# Reading a minibinder interface on peptide deformylase

The target is peptide deformylase from *Desulfosudis oleivorans*, and the starting design is a 64-residue minibinder.

Target sequence: MTVLDIVTYPADVLKDGALPVANIDGKLQQLIDDMAQTMYAHQGVGLAAVQVDSGLRLVIYDVSDQREKQQFRVVINPEVVAVDGECVSEQEGCLSVPELRTDVKRAATVRVEGVDREGRPLVIDAEGLEAIVLQHEIDHLNGTLILDRASRLKRELYKRKVQKRIKQAWQET

Starting design: SFEDFLTKEEFKEIVLMLIAQKLLPDKDLDFVKSYLKDDPEMQKILDETEEYLKRKKAAAAQNQ

The predicted pose of the binder on its target:
């Protein structure tokens, strides 16, 4: 198992929209295991494949009370099929948008359909943190970052900071 | 922290762009006014922006 590199804004894979998984094979199982190691190494509660430079509709998460057991969930080709209510996810963060924390409006409950890592149908009725994490990770697969859900001021400030950082790095090479 | 990477002039440019496009969020006004407290021209512009947003909000509430 390998800790994979996290891609960050403005990497294109984060914007392009992920493609459906067609085949659940040994290569996909290895990616899933590497993603899990990556998620736990960064103490994250969820991870989308696009964050590790894989353009596949694959997410993992672990919102359990016993994270040391590393019993993460896998959802392949996830789709939000129903939502209800509203909540605010306070100071939500993302490994692919470093140094940004923002409040994000989320549905209070979601129903997610997809398949597990063995290809068996899944239906997940989620609330609380699980609902927030699923919406966050599925947003990634649709090319949406928490940056896109931040206030327009926070978004523009963050974009300028990143542009300046890239320009400075370029000038020093 | 954006302060480590952006000057006050760069911050001001972004705020003015957002005001011109009517995109500066009401919830960010107090922070922006505080950060630019030593710029009297910006304080006047931000006060006018606040009055505009208050009237827009009041009009929306009456049309509910």
């Amino acid at each position: 198992m390998t800790v994979l590199d996290i891609v960050t804004y403005p990497a294109d894979v984060l914007k392009d929209g992920a493609l459906p998984v067609a085949n659940i094979d040994g290569k996909l199982q290895q990616l899933i295991d590497d993603m899990a190691q990556t998620m736990y190494a960064h103490q994250g509660v969820g991870l989308a494949a696009v964050q590790v430079d894989s353009g596949l509709r694959l997410v993992i998460y672990d919102v359990s009370d016993q994270r040391e057991k590393q019993q993460f969930r896998v959802v392949i080709n996830p789709e939000v099929v129903a939502v209800d209510g509203e909540c605010v996810s306070e100071q939500e963060g993302c490994l692919s948008v470093p140094e940004l924390r923002t409040d994000v409006k989320r549905a209070a409950t979601v129903r997610v359909e997809g398949v597990d890592r063995e290809g068996r149908p899944l239906v997940i009725d989620a609330e609380g943190l699980e609902a927030i994490v699923l919406q966050h990770e599925i947003d990634h697969l649709n090319g949406t970052l928490i940056l896109d859900r931040a206030s327009r001021l926070k978004r523009e400030l963050y974009k300028r900071k990143v542009q300046k950082r890239i320009k400075q790095a370029w000038q020093e090479t | 922290s954006f302060e480590d990477f952006l000057t006050k002039e760069e911050f001001k440019e972004i705020v003015l762009m957002l005001i011109a496009q009517k995109l500066l969020p009401d919830k960010d006004l107090d922070f922006v006014k505080s950060y630019l407290k030593d710029d009297p021209e910006m304080q006047k512009i931000l006060d006018e922006t606040e009055e505009y947003l208050k009237r827009k909000k009041a009009a929306a509430a009456q049309n509910q």

The binder lies along a helical stretch of the target rich in lysine and arginine. Near its N-terminus, the binder's F5 rests against target K161 and R165, and L6 against L157 and R160. From the first binder helix, F11, I14, M17 and L18 cover a strip formed by target R152, L153, E156, L157 and R160, while E10 and E13 form salt bridges to target K164 and R160. Further along, binder L23 meets target R152, and binder D28, in the second helix, hydrogen-bonds to target S151 and touches L153.

Nothing here is measured in a lab: the structures are predictions, and each effect is called from how the prediction model scores the interface. Every candidate carries swaps in the binder and is compared with its parent, the best design up to that point.

## 1. E13V/D28E

With E13V/D28E, the modelled interface deteriorates sharply. The candidate cannot be placed reliably on the target, so only the parent's contacts offer clues. Valine cannot keep E13's salt bridge to target R160. Glutamate keeps D28's charge, but its extra carbon may misplace the hydrogen bond to target S151. Either could be responsible, and the parent stays.

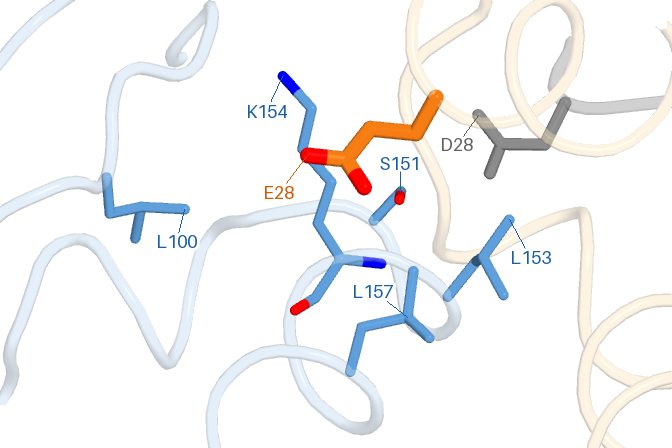
D28E laid onto the parent's pose near target S151, L153 and L157, with the old side chain gray, the new one orange and target residues blue. Each close-up shows one of several predicted models, with close polar atoms joined by dashes; some don't hold up in repeat predictions, and the text doesn't count them.

## 2. E10Q/V15K/D28S

E10Q/V15K/D28S is far inferior by the score and is discarded. No dependable pose emerges. Glutamine removes the charge that pairs E10 with target K164, lysine adds a charge where V15 grazes the hydrophobic target L153, and serine may be too short to replace D28 at target S151. All three move the binder toward positive charge, plausibly a poor match for this basic surface.

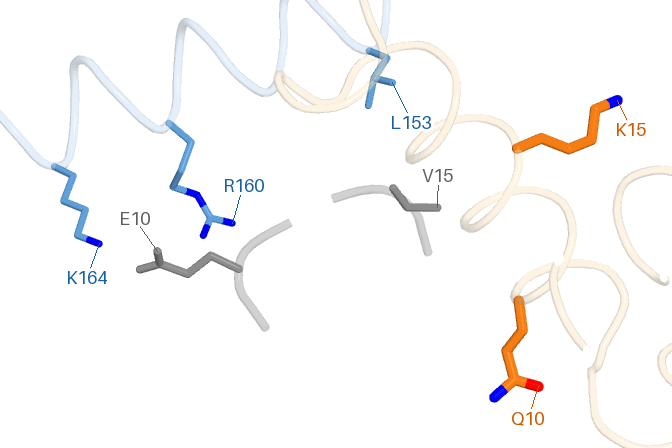
E10Q and V15K laid onto the parent's pose, with target L153, R160 and K164.

## 3. F5E/K56E

F5E/K56E is predicted to improve binding and becomes the parent. In the N-terminal loop, F5 lies against target K161 and R165; E5 trades that packing for a salt bridge to R165 and keeps the backbone hydrogen bond to K164. The new pairing may outweigh the nearby like charge of target E99. Position 56, in the third binder helix, has no lasting target contact with either residue, making F5E the likelier contributor.

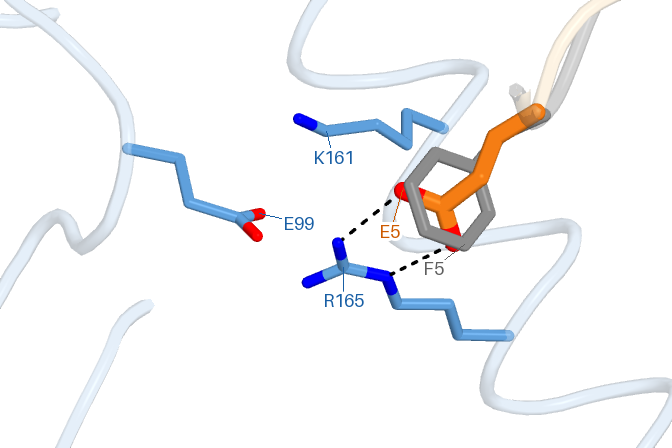
F5E with target E99, K161 and R165.

## 4. D26A/E56K

D26A/E56K leaves the modelled interface essentially unchanged. Neither position holds a contact with the target, before or after. Because restoring K56 has no evident cost here, the previous gain probably comes from F5E, although D26A prevents a clean comparison. The parent keeps D26 and E56.

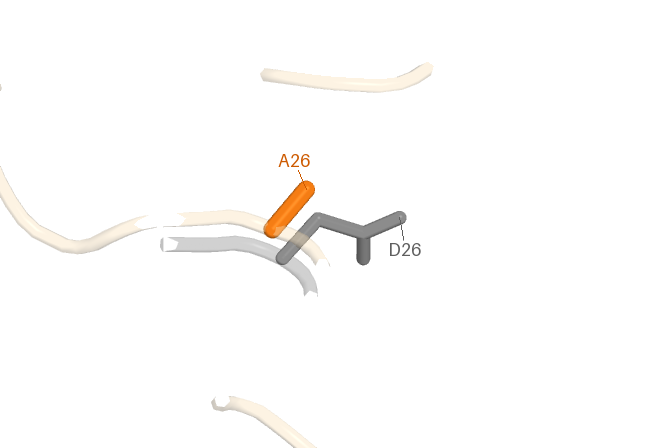
D26A, with no target residue close enough to be drawn.

## 5. E10D/D28F

E10D/D28F is predicted to impair binding severely and is dropped. Its placement on the target is uncertain. Aspartate retains E10's charge but may not reach target K164 as well. Phenylalanine could lie against target L153, yet it is bulky and cannot reproduce D28's side-chain hydrogen bond to S151.

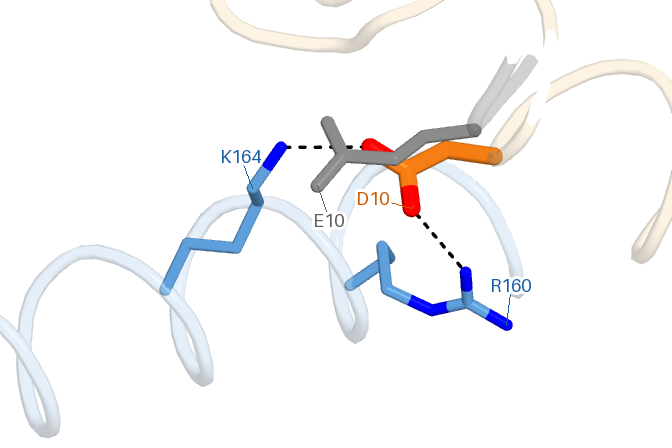
E10D with target R160 and K164.

## 6. L24Y/D28I

The modelled interface deteriorates heavily with L24Y/D28I, so the parent stands. There is no trustworthy pose to inspect. In the parent, both L24, in the loop after the first helix, and D28 touch target L153. Tyrosine may crowd that spot, while isoleucine offers a hydrophobic surface but no polar group for target S151.

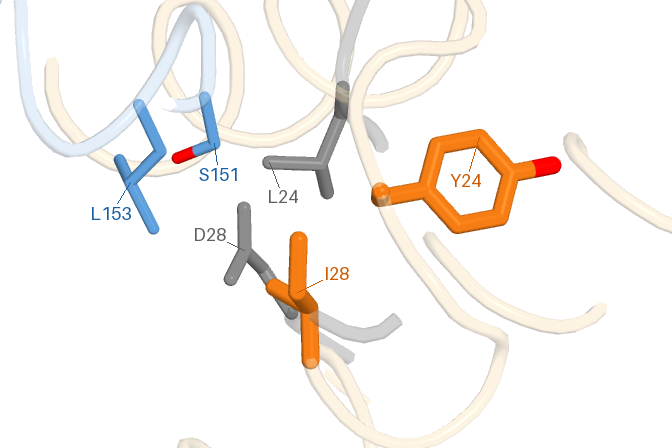
D28I and L24Y laid onto the parent's pose beside target S151 and L153.

## 7. I14T/M17L

I14T/M17L is inferior by the score and is not kept. I14 sits mid-interface against target E156, L157 and R160. Threonine still touches the first two and hydrogen-bonds to R160, but supplies less hydrophobic surface. L17 loses methionine's contact with target E156. New contacts from binder E13 to target R160 and binder P25 to target R152 apparently do not compensate.

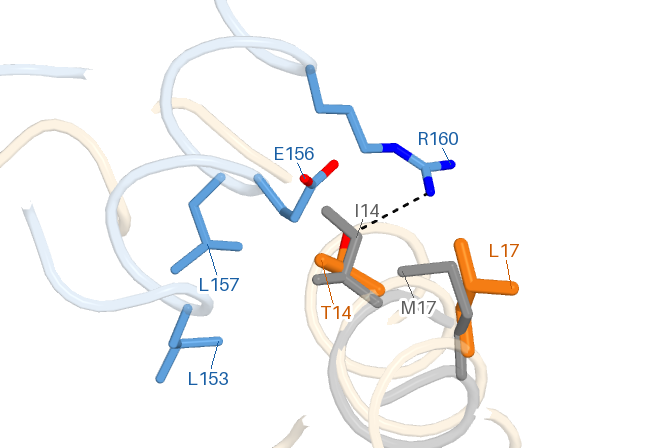
I14T and M17L with target L153, E156, L157 and R160.

## 8. I14D/L18E/D28L

I14D/L18E/D28L brings a large predicted loss of binding and is set aside. The model finds no convincing placement. Two carboxylates replace side chains that cover target L157 and L153, and burying charge against leucines is generally costly, even with arginines nearby. Leucine at 28 also gives up the side-chain hydrogen bond to target S151.

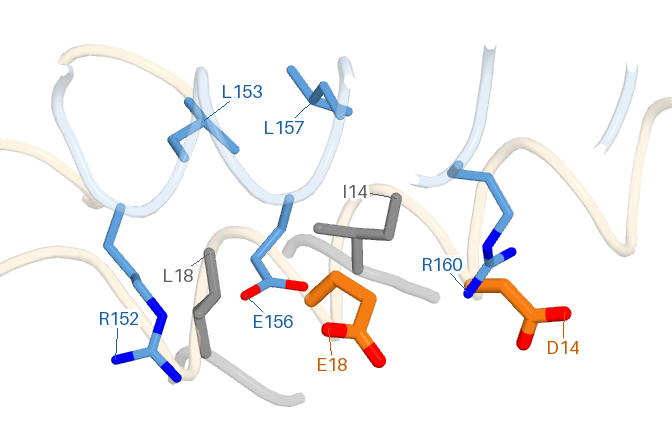
I14D and L18E laid onto the parent's pose, with target R152, L153, E156, L157 and R160.

## 9. F2L/L6R/I14E

By the score, F2L/L6R/I14E is greatly inferior, and the parent remains. Lacking a reliable pose, we can only infer why. Leucine shrinks the surface that F2 presents to target Y158 and K161. Arginine puts positive charge where L6 meets target L157, R160 and K161, and glutamate at 14 would sit near the similarly charged target E156.

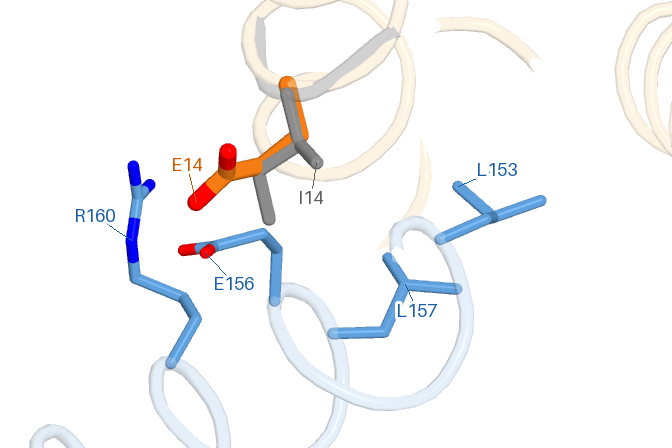
I14E laid onto the parent's pose, with target L153, E156, L157 and R160.

## 10. E5M/E13D/L24K

With E5M/E13D/L24K, the modelled interface deteriorates badly, and none of the swaps is retained. The binder's position becomes uncertain. Methionine cannot form E5's salt bridge to target R165, aspartate shortens E13's reach toward target R160, and lysine replaces L24's hydrophobic contact with target L153. Their separate costs cannot be told apart.

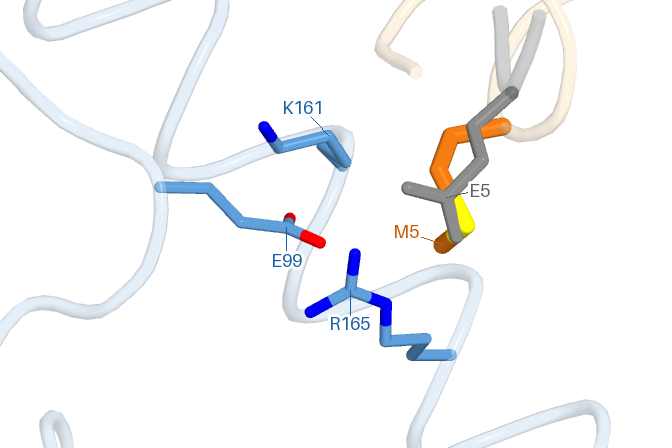
E5M with target E99, K161 and R165.

## 11. I14L/K27H/V32Y

I14L/K27H/V32Y is predicted to impair binding drastically and goes no further. No pose is well supported. Leucine is as hydrophobic as isoleucine but branches differently, which could spoil the fit against target L157. In the second helix, K27 only brushes target S151 and V32 only brushes L153, though a large tyrosine might disturb the binder's own packing. The contacts do not single out a cause.

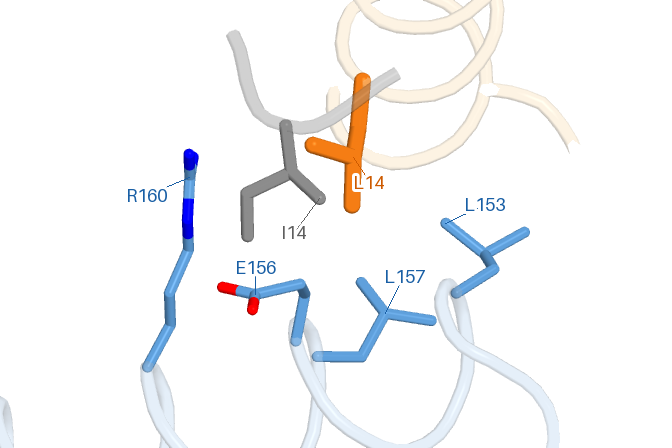
I14L with target L153, E156, L157 and R160.

## 12. F31L/V32I

The modelled interface deteriorates with F31L/V32I, which leaves the parent in place. Both second-helix residues start in marginal contact with target L153. L31 loses that contact, whereas I32 makes a fuller one. This exchange does not readily explain the decline, but it shows that a closer contact need not mean a better design.

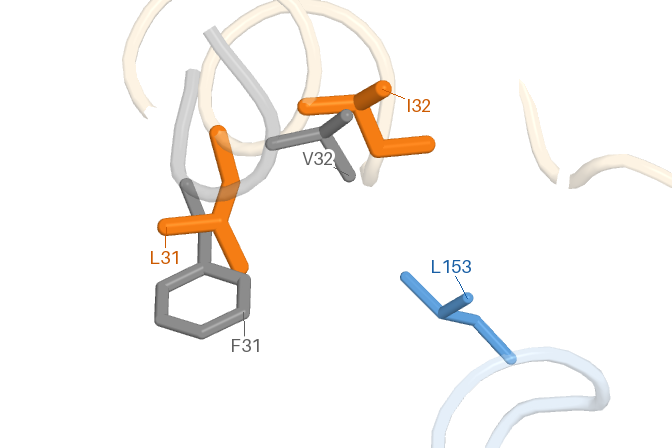
V32I and F31L beside target L153.

## 13. M17R/L23K/P25E

With M17R/L23K/P25E, the modelled interface improves greatly, and this candidate becomes the parent. Where M17 simply rests against target E156, R17 forms a salt bridge with it, despite the positive R160 nearby. K23 keeps leucine's packing against target R152, though it adds a like charge there.

P25 only skims target S151, R152 and L153; E25 settles against S151 and hydrogen-bonds to the backbone of R152. Binder K27 also comes to rest against S151. The new salt bridge and hydrogen bond are plausible sources of the gain, but no swap is tested alone.

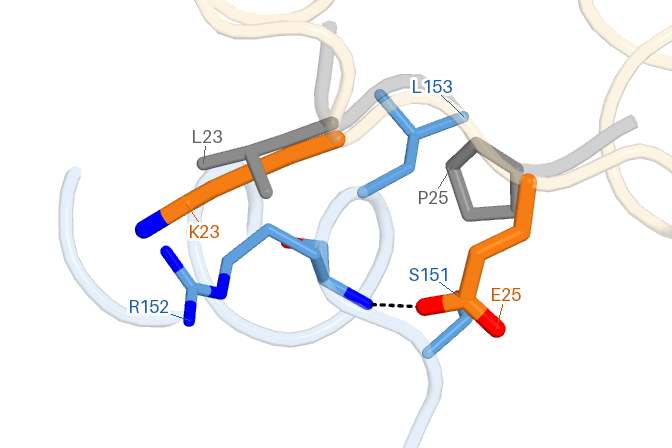
P25E and L23K with target S151, R152 and L153.

## 14. I14T/D26A/F31H

I14T/D26A/F31H is predicted to impair binding and is not adopted. T14 again touches target E156 and L157 and replaces packing against R160 with a hydrogen bond. A26, like D26, stays clear of the target, and H31 loses the faint contacts with target L153 and L157. Binder E10 gains packing and a backbone hydrogen bond with target R160, without rescuing the result. I14T is shared with candidate 7, making it the leading suspect.

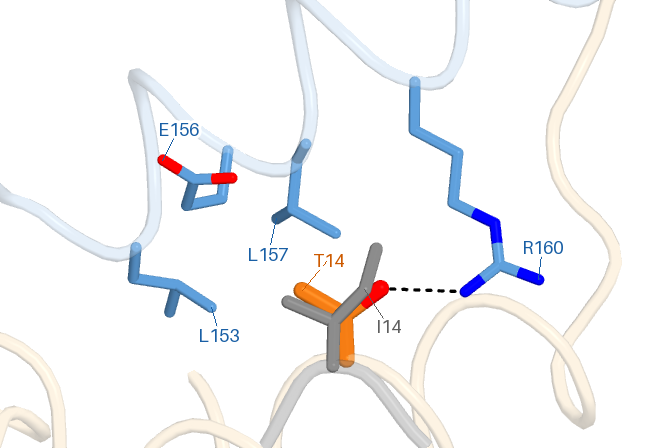
I14T with target L153, E156, L157 and R160.

## 15. E13I/I14V/L24I

E13I/I14V/L24I proves much inferior by the score, so the parent is retained. I13 barely reaches target R160 and cannot form a salt bridge. The smaller V14 keeps target L157 and R160 but loses E156, and I24 no longer holds L153. The binder also loses R17's salt bridge to target E156 and F2's contact with target R165, suggesting that the disturbance spreads along the interface.

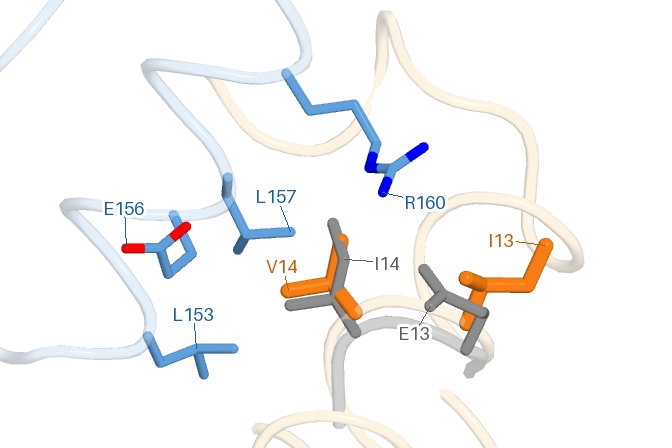
I14V and E13I with target L153, E156, L157 and R160.

## 16. F31H/Y35K

F31H/Y35K is about level with the parent by the score and does not replace it. H31 still grazes target L153, though not L157, and position 35 stays off the target. The binder's N-terminus rearranges: F2 gains target L100 and L157 but loses R165, E3 gains L157, and L6 loses K161. Since F31H appears tolerable here, as D26A does in candidate 4, the case against I14T in candidate 14 grows stronger.

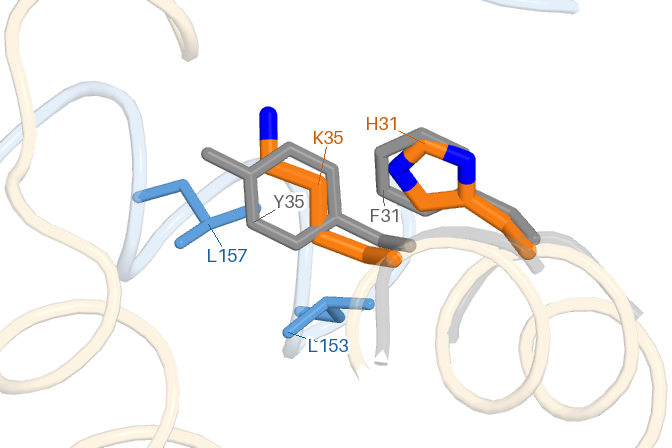
F31H and Y35K with target L153 and L157.

## 17. F2M/E13W/D28W

F2M/E13W/D28W is predicted to impair binding steeply and is not carried forward. The model cannot settle on a pose. Methionine removes the ring that F2 lays against target E99, K161 and R165. The two tryptophans put bulk in place of the carboxylates that engage target R160 and S151, probably sacrificing both polar links.

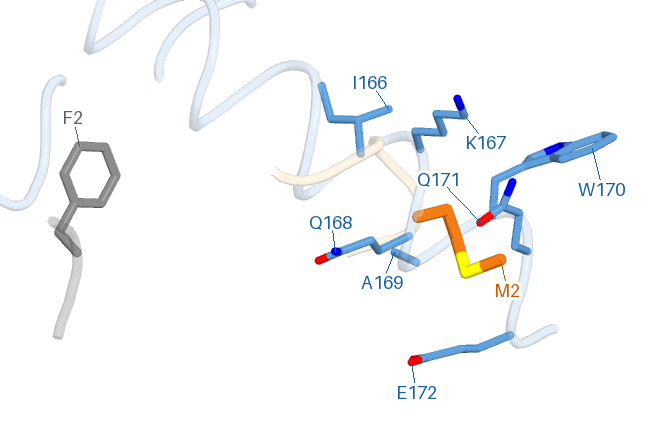
F2M laid onto the parent's pose, with target residues I166 through E172.

## The resulting design

The best design is candidate 13, which carries F5E/M17R/L23K/P25E/K56E. It is far superior to the start by the score, and its interface is predicted with confidence. E5 keeps its backbone hydrogen bond to target K164 in this model, although its earlier salt bridge to R165 is absent.

Final design: SFEDELTKEEFKEIVLRLIAQKKLEDKDLDFVKSYLKDDPEMQKILDETEEYLKREKAAAAQNQ

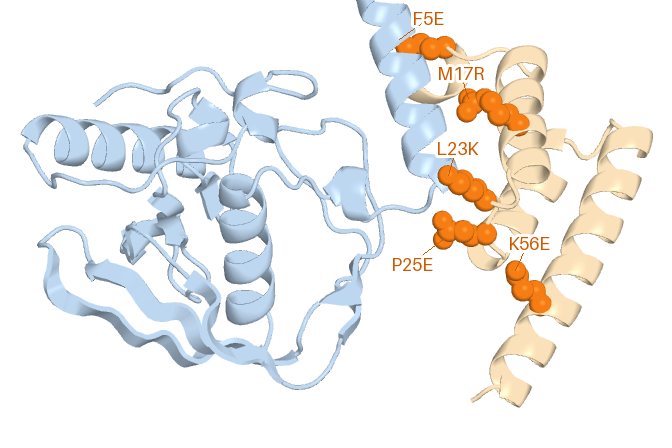
The whole final complex, with the target pale blue, the binder pale orange and side chains that differ from the start as orange spheres.

## What this target wants from a binder

The predictions favor a hydrophobic center bordered by well-placed polar groups. Binder L6, F11, I14, L18 and L24 cover target L153, L157 and the neighboring long side chains, while F2 lies against target K161 and R165. Isoleucine is preferred at 14: every candidate with a smaller, charged or differently branched residue there fares worse.

Around that center, the favored pattern is glutamate at 10 and 13 for target K164 and R160, arginine at 17 for target E156, and glutamate at 5 near the target's basic residues. At the other end, E25 hydrogen-bonds to the backbone of target R152, K23 lies along that arginine, and D28 engages target S151. Every candidate replacing E10, E13 or D28 suffers a large predicted loss, even when the charge is kept, which suggests that reach and shape matter too. Those swaps always come with others, so their individual importance remains an inference.

Binder positions 26, 35 and 56 lie off the interface and appear more forgiving. The predictions argue against putting charge into the hydrophobic center, trimming its side chains, or exchanging the anchoring carboxylates for hydrophobic bulk.